The target was the transcription antitermination factor NusB from Erysipelothrix sp.: MIRQNERENAMIYLYQMLVKAEAKIEDILGDDGLLSDDFSGVIDNVLENIRNYRTLLDQQLIDWTFERLGFIEQAILLLALAEQKVLDTPKSVIIDEAIILSKKFSDEDSYKLVNATLDKVIQ

The starting design was a 63-residue minibinder: SVEALKKLQEEIADFFIEQFRKVKKDKSLTKEEKRKISRPYLDIMLKLLNAIDKVIRELERAQ

Predicted complex (target, then binder):
């Protein structure tokens, strides 16, 4: 439950960053705010590696590019990749939690794309 | 227009970033109080920005 809320908040901050292409980590992330130290580190990882993550995701998307995805889907995929790197969360947990976020915040069928993409990109 | 909607989307994001910044800087608040104040703002921000995003994506598909 607590970690689920942190993933939700991290996704929302990433969504905000995707809408506004300005990197102000100190203004959005904080130990006093809505993110723990763990998920503040996940956000930092996304911001530092976003170009590499976009390239990796573009290679695995069929008939789509990363930029054509809605910002919710973009945020979910980036969060999942970064969480794997920073927190060493098991693949099955990362995918299950990403599907939960997709069903809660995105279109009903978007979870299928999220599942298929992450299954291919997460080792 | 699509350009106007994208600009509005950014302006709304800027508004909420400033609100989160004000809460973060308020040293009179505990960590839990900051969370309670900020959470409704996050919820509203997501609804507004996502609604705009859906319209933008729909208009771009029509082109």
């Amino acid at each position: 439950m607590i970690r689920q809320n942190e993933r939700e908040n991290a996704m929302i901050y990433l969504y905000q960053m995707l809408v506004k292409a300005e990197a102000k980590i100190e203004d959005i992330l904080g130990d006093d705010g809505l993110l723990s130290d763990d998920f503040s580190g996940v956000i930092d990882n996304v911001l530092e590696n976003i170009r590499n993550y976009r390239t990796l995701l573009d290679q695995q998307l069929i008939d789509w590019t990363f930029e054509r995805l809605g910002f919710i889907e973009q945020a979910i995929l980036l969060l999942a990749l970064a969480e794997q790197k920073v927190l060493d969360t098991p693949k099955s947990v990362i995918i299950d939690e990403a599907i939960i976020l997709s069903k809660k915040f995105s279109d009903e069928d978007s979870y299928k794309l999220v599942n298929a993409t992450l299954d291919k990109v997460i080792q | 227009s699509v350009e106007a909607l994208k600009k509005l989307q950014e302006e709304i994001a800027d508004f909420f970033i400033e609100q989160f910044r004000k809460v973060k800087k308020d040293k009179s608040l505990t960590k839990e109080e900051k969370r309670k104040i900020s959470r409704p703002y996050l919820d509203i921000m997501l609804k507004l920005l996502n609604a705009i995003d859906k319209v933008i994506r729909e208009l771009e598909r029509a082109q």

The site on NusB combined a helical face bearing Ile12, Tyr13, Tyr15, Gln16 and Val19, an acidic stretch running from Asp27 to Leu34, and a patch around Phe71 and Ile72. At the start, binder helix 1 lay against target Gln16, Val19, Lys20 and Asp27, while helix 2 ran from the target's Asp32 and Leu34 across Ile12 and Tyr15 to Phe71. All structures and effects described here were computed, and none was checked by experiment.

The first variant combined Arg39Gln, Asp53Glu and Lys54Glu in helix 2, and predicted affinity fell sharply. In the starting design, Arg39 formed a salt bridge with target Glu8 and a hydrogen bond with Asn9, Asp53 engaged target Phe71, and Lys54 grazed target Asp107. The variant could not be placed reliably on NusB, so its contacts offered no explanation. Losing positive charge near an acidic surface was one possible cause.

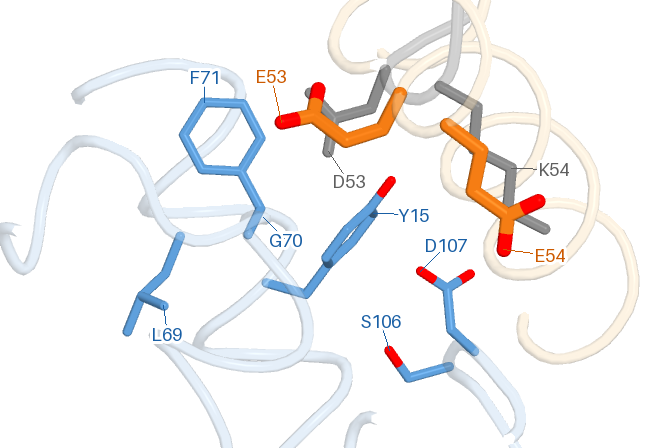
Asp53Glu and Lys54Glu near target Tyr15, Phe71 and Asp107, with old side chains in gray, new ones in orange and target residues in blue. In every panel, a dashed line is a polar contact in that particular model; the text goes by what most predictions agree on, which may be fewer bonds.

Phe20Arg, Ser38Ile and Asp53Glu, also made on the starting design, were strongly favored by the calculation. In helix 1, Phe20 had only brushed target Gln16, whereas arginine hydrogen-bonded to it and rested against Tyr13. In helix 2, the larger Ile38 reached target Asp32 as well as Leu34. Glu53, one methylene longer than aspartate, kept the bond to the target's Phe71 backbone and added one to Tyr15. Each edit plausibly improved the fit, though none was isolated. This variant became the parent sequence.

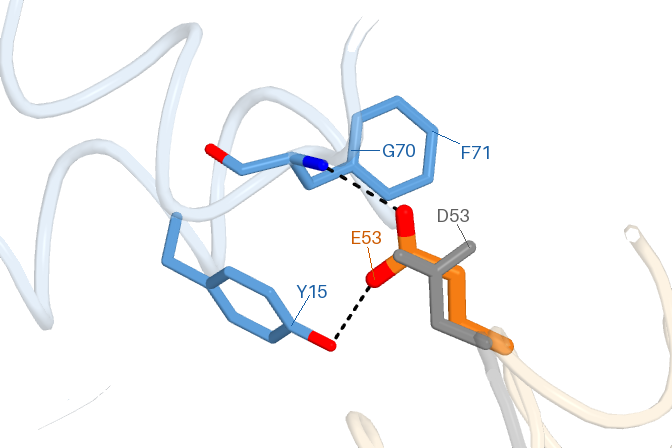
Asp53Glu beside target Tyr15, Gly70 and Phe71.

With Arg35Phe and Lys54Met, the binder was predicted to bind far more weakly. In the parent sequence, Arg35 lay against target Gly33 and Leu34, and Lys54 formed a salt bridge with target Asp107. Methionine could not supply that charge pair, but no dependable model of the complex emerged to show what either replacement did.

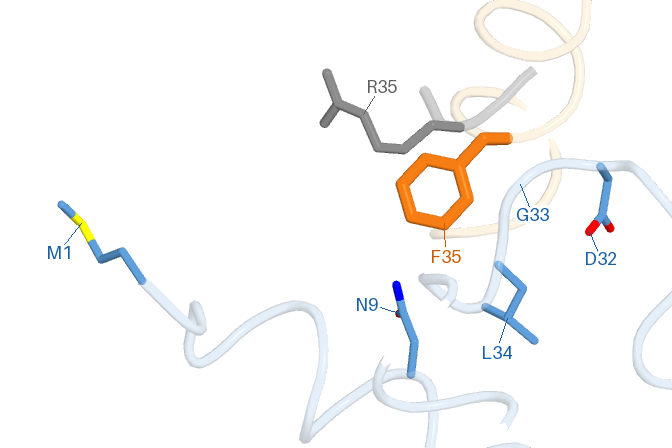
Arg35Phe with target Asp32, Gly33 and Leu34.

Glu10Leu and Lys47Arg came next, and predicted affinity rose. Glu10 in helix 1 had sat close to the like-charged target Glu22. Leucine removed that pairing and settled against target Val19 and Lys20, whose long side chain offers nonpolar surface. Position 47 made no lasting target contact with either residue, so the leucine was the likelier contributor. Both edits were carried into the parent sequence.

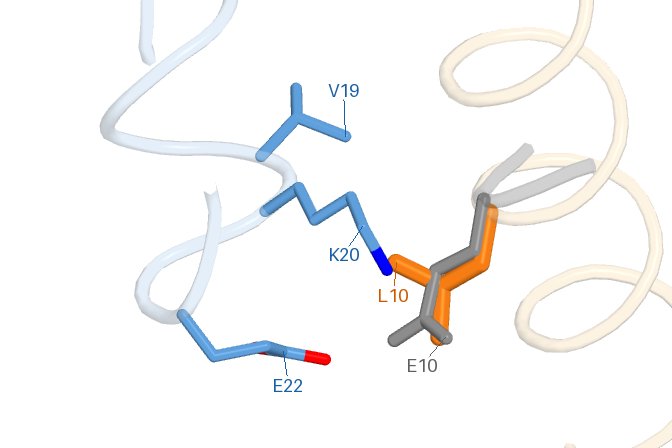
Glu10Leu among target Val19, Lys20 and Glu22.

The predicted effect of Asp14Leu with Arg39Gly was strongly negative. The edits removed the charges that had paired Asp14 with target Lys20 and Arg39 with target Glu8, and glycine also tends to destabilize helices. Any of these changes could have mattered, but the modelled complex was too uncertain to interpret.

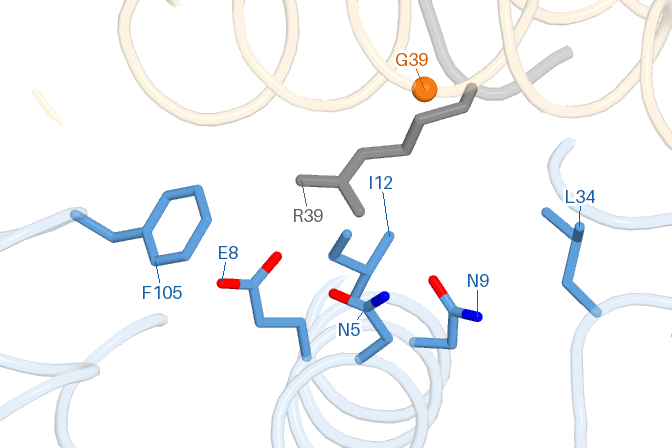
Arg39Gly near target Glu8, Asn9 and Ile12.

Ile17His together with Leu42Met was computed to be highly unfavorable. Ile17 had touched target Gln16 and Asp27, while histidine kept only Asp27, and binder Leu10 and Asp14 stopped packing against target Lys20. Met42 retained leucine's contacts with target Ile12 and Tyr13 and added Leu34. The losses suggested poorer seating of helix 1, although a cost from methionine could not be excluded.

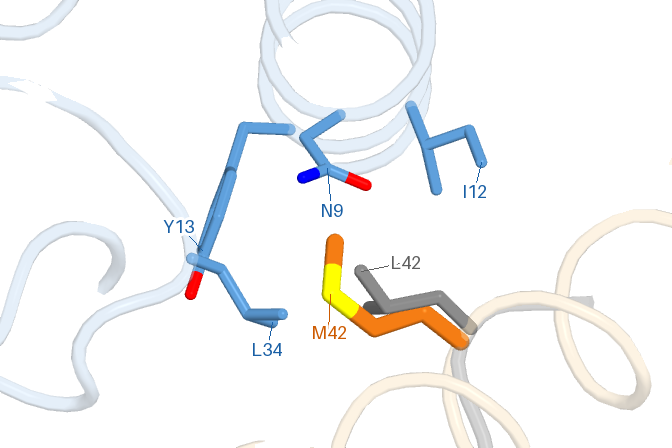
Leu42Met with target Ile12, Tyr13 and Leu34.

After Arg20Leu and Lys24Gln, predicted affinity dropped steeply. Leu20 touched target Ile28 but could not reproduce arginine's hydrogen bond to Gln16. Gln24 still bonded to the target's Ile28 backbone, yet replaced lysine's salt bridge to Asp32 with a hydrogen bond. The salt bridges from binder Asp14 and Lys31 disappeared too. Helix 1 apparently benefited from positive charge facing the acidic stretch.

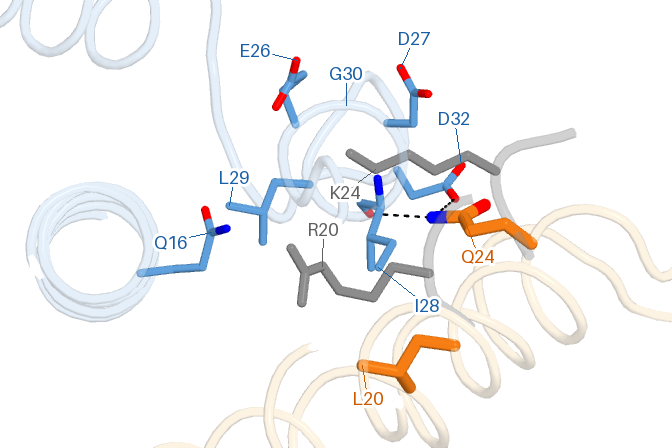
Arg20Leu and Lys24Gln facing target Gln16, Asp27, Ile28 and Asp32.

A variant carrying Lys24Arg and Asn50His was predicted to bind more tightly. Arg24 preserved the links to target Asp32 and the Ile28 backbone, gave up the bond to the Asp27 backbone, and gained a hydrogen bond to Tyr13 and packing along Leu29 and Gly30. Binder Arg20 also picked up target Tyr13 and Ile28. His50 simply repeated asparagine's contacts with target Tyr15 and Ile72, so arginine's broad, donor-rich end group was the more plausible source of the gain. The parent sequence took both edits.

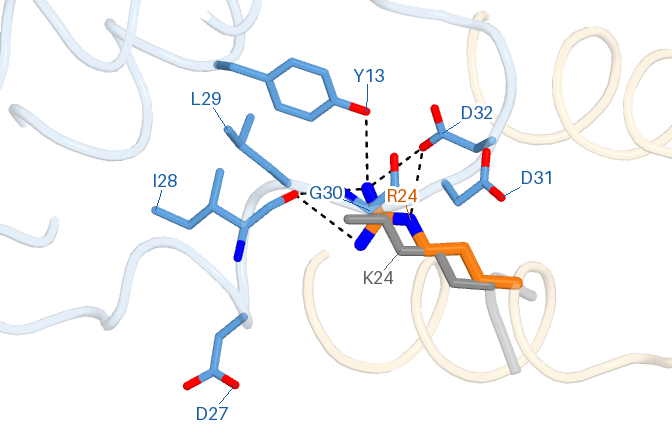
Lys24Arg with target Tyr13 and the stretch from Asp27 to Asp32.

Arg24Lys, Arg39Ile and Arg57Leu were heavily disfavored by the calculation. Lys24 bonded to the target backbone at Glu26 and Asp27 and lost Tyr13 and Asp32. Ile39 traded polar links to target Glu8 and Asn9 for contact with Leu34. Leu57 had no steady partner, whereas arginine had bonded to the target's Leu69 backbone. The cost may have been spread over all three positions.

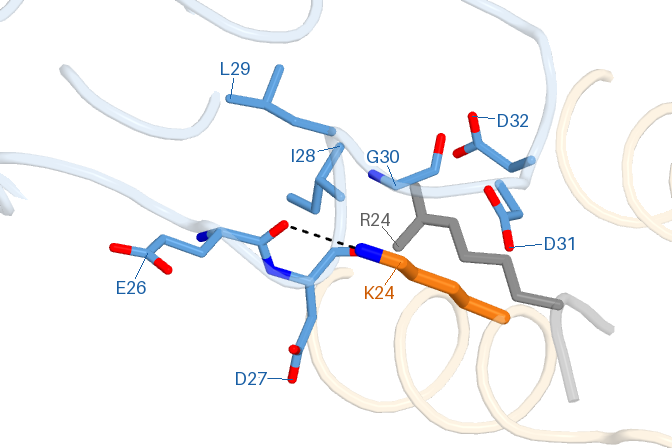
Arg24Lys alongside target Glu26, Asp27, Gly30 and Asp32.

Combining Arg24Phe, Lys31Asp and Arg35His lowered predicted affinity greatly. Phe24 lay against target Gly33 and Leu34, without arginine's polar network. Binder Lys31 had formed a salt bridge with target Asp31, and its acidic replacement made no persistent contact, consistent with repulsion from this loop. His35 held on to target Leu34 but lost Gly33.

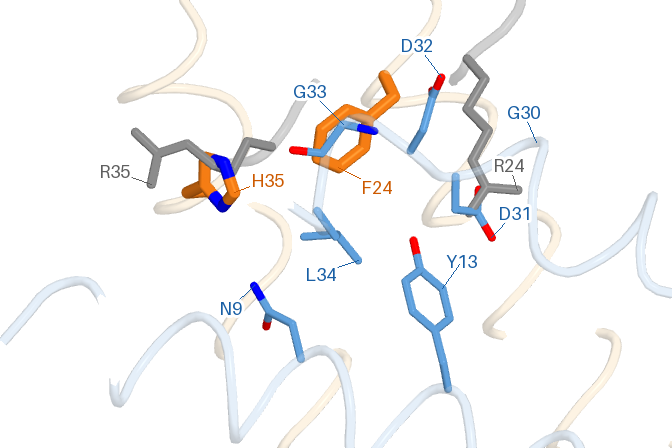
Arg24Phe and Arg35His near target Tyr13, Asp32, Gly33 and Leu34.

Ala13Thr and Arg57Glu left predicted affinity about the same, and the parent sequence was retained. Thr13 packed against target Gln16 and Lys20 in place of alanine's backbone hydrogen bond to Gln16. Glu57 lost the bond to target Leu69 and only skimmed Gly70. Either both positions were tolerant or the effects cancelled.

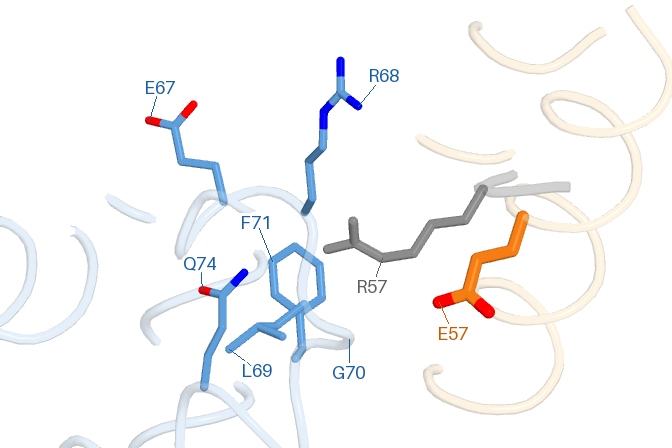
Arg57Glu beside target Glu67, Arg68, Leu69 and Gly70.

For Leu10Ile with Arg20Lys, the predicted effect was negative. Isoleucine, branched closer to the backbone, kept target Lys20 but no longer reached Val19. The binder's new lysine maintained hydrogen bonds to target Gln16 and Ile28 but lost arginine's packing against Tyr13. Since charge was unchanged, side-chain shape appeared to matter at one or both positions.

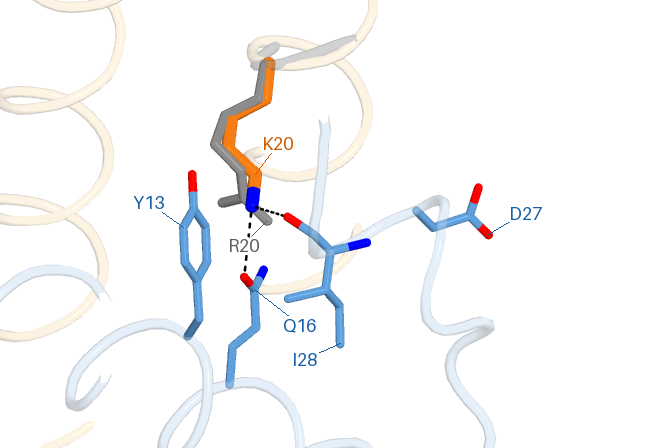
Arg20Lys with target Tyr13, Gln16, Asp27 and Ile28.

Gln9Leu paired with Arg39Gln was computed to be roughly neutral and was not kept. Leu9 touched target Val19 just as glutamine had. Gln39 lost the salt bridge to target Glu8, but kept the Asn9 hydrogen bond, touched Leu34 and removed a positive charge near Lys104. The salt bridge therefore looked dispensable here. With Asp53Glu already part of a favored variant, this pointed to Lys54Glu as the likeliest liability in the first variant.

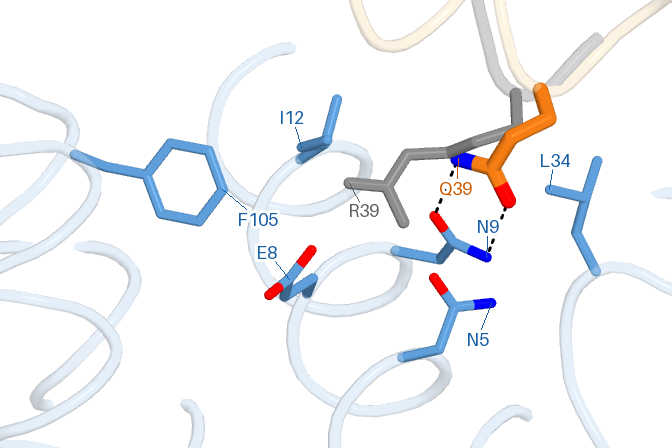
Arg39Gln among target Glu8, Asn9 and Leu34.

The variant with Ile17Arg, Glu53Gln and Arg57Lys was predicted to bind more weakly. Arg17 gained a salt bridge to target Asp27, but left Gln16 and approached the positive Lys20. Gln53 still touched target Phe71 without glutamate's hydrogen bonds to that residue and Tyr15, while Lys57 bonded to the backbone of target Arg68 instead of Leu69. The new charge pair seemingly did not cover the losses.

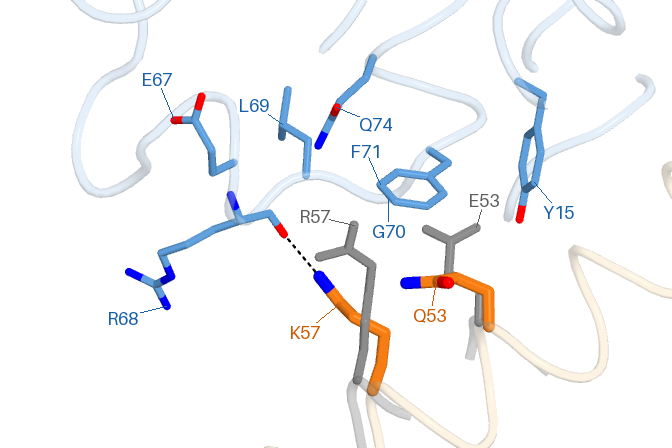
Glu53Gln and Arg57Lys near target Tyr15, Arg68, Leu69 and Phe71.

With Asp14Asn, Arg35Gln and Ile38Phe, predicted affinity fell. Asn14 turned the salt bridge with target Lys20 into a hydrogen bond. Gln35 and Phe38 kept their predecessors' loop contacts, and Gln35 added a bond to the target's Gly33 backbone. However, binder Arg20 and Arg24 both lost target Tyr13. That disruption or the missing charge pair could have explained the decline.

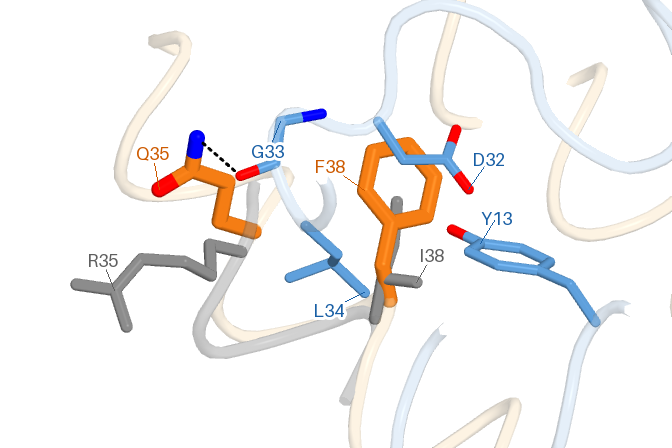
Arg35Gln and Ile38Phe with target Tyr13, Asp32, Gly33 and Leu34.

Arg35Leu and Leu42Asp were computed to be very unfavorable. Leu35 retained target Leu34 but not Gly33. Asp42 remained beside target Ile12 and lost Tyr13, while binder Ala13 and Ile17 parted from target Gln16. Placing a carboxylate against nonpolar surface probably carried a desolvation cost, though its share could not be separated from that of Arg35Leu.

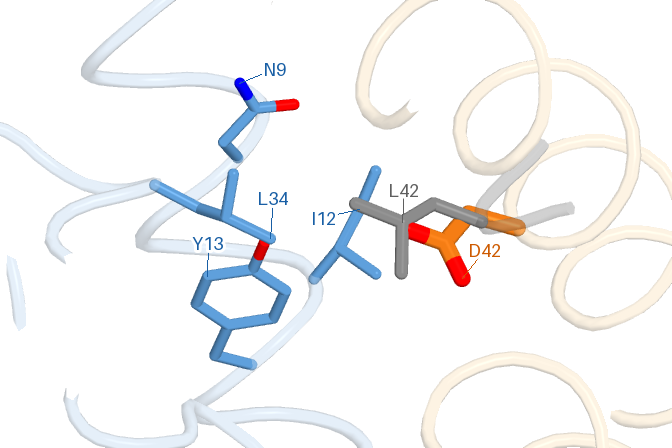
Leu42Asp near target Asn9, Ile12, Tyr13 and Leu34.

The best design carried Glu10Leu, Phe20Arg, Lys24Arg, Ser38Ile, Lys47Arg, Asn50His and Asp53Glu. It had a confidently modelled interface and was predicted to bind far more tightly than the starting design.

Its sequence was: SVEALKKLQLEIADFFIEQRRKVRKDKSLTKEEKRKIIRPYLDIMLRLLHAIEKVIRELERAQ

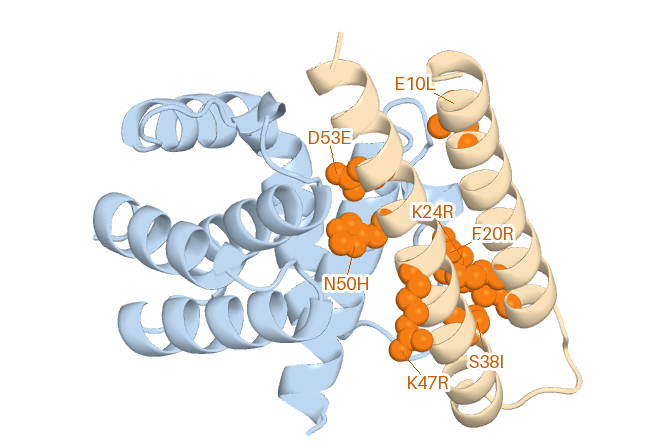
The final complex, with NusB in pale blue, the binder in pale orange and side chains that differ from the start as orange spheres.

The predictions favored positive, hydrogen-bonding side chains facing the target's acidic stretch: arginines at binder positions 20 and 24, which also engaged target Tyr13, and lysine at 31. They favored aliphatic packing from Leu10 on target Val19, Ile17 on target Gln16, Ile38 on target Leu34 and Leu42 on target Ile12 and Tyr13. Binder Met45, Leu46 and Leu49 extended that surface but were never varied. Acidic residues suited places with a specific partner, namely Asp14 opposite target Lys20 and Glu53 at target Tyr15 and Phe71.

Because edits always came in groups, these preferences remained inferences. Binder positions 9, 13 and 57 appeared tolerant, and 39 accepted glutamine in one setting, whereas every variant replacing Arg35 or Lys54 was disfavored. The calculations argued against acidic residues at binder positions 10, 31, 42 and 54, and against exchanging the polar contacts at 14, 20, 24 and 39 for hydrophobic side chains.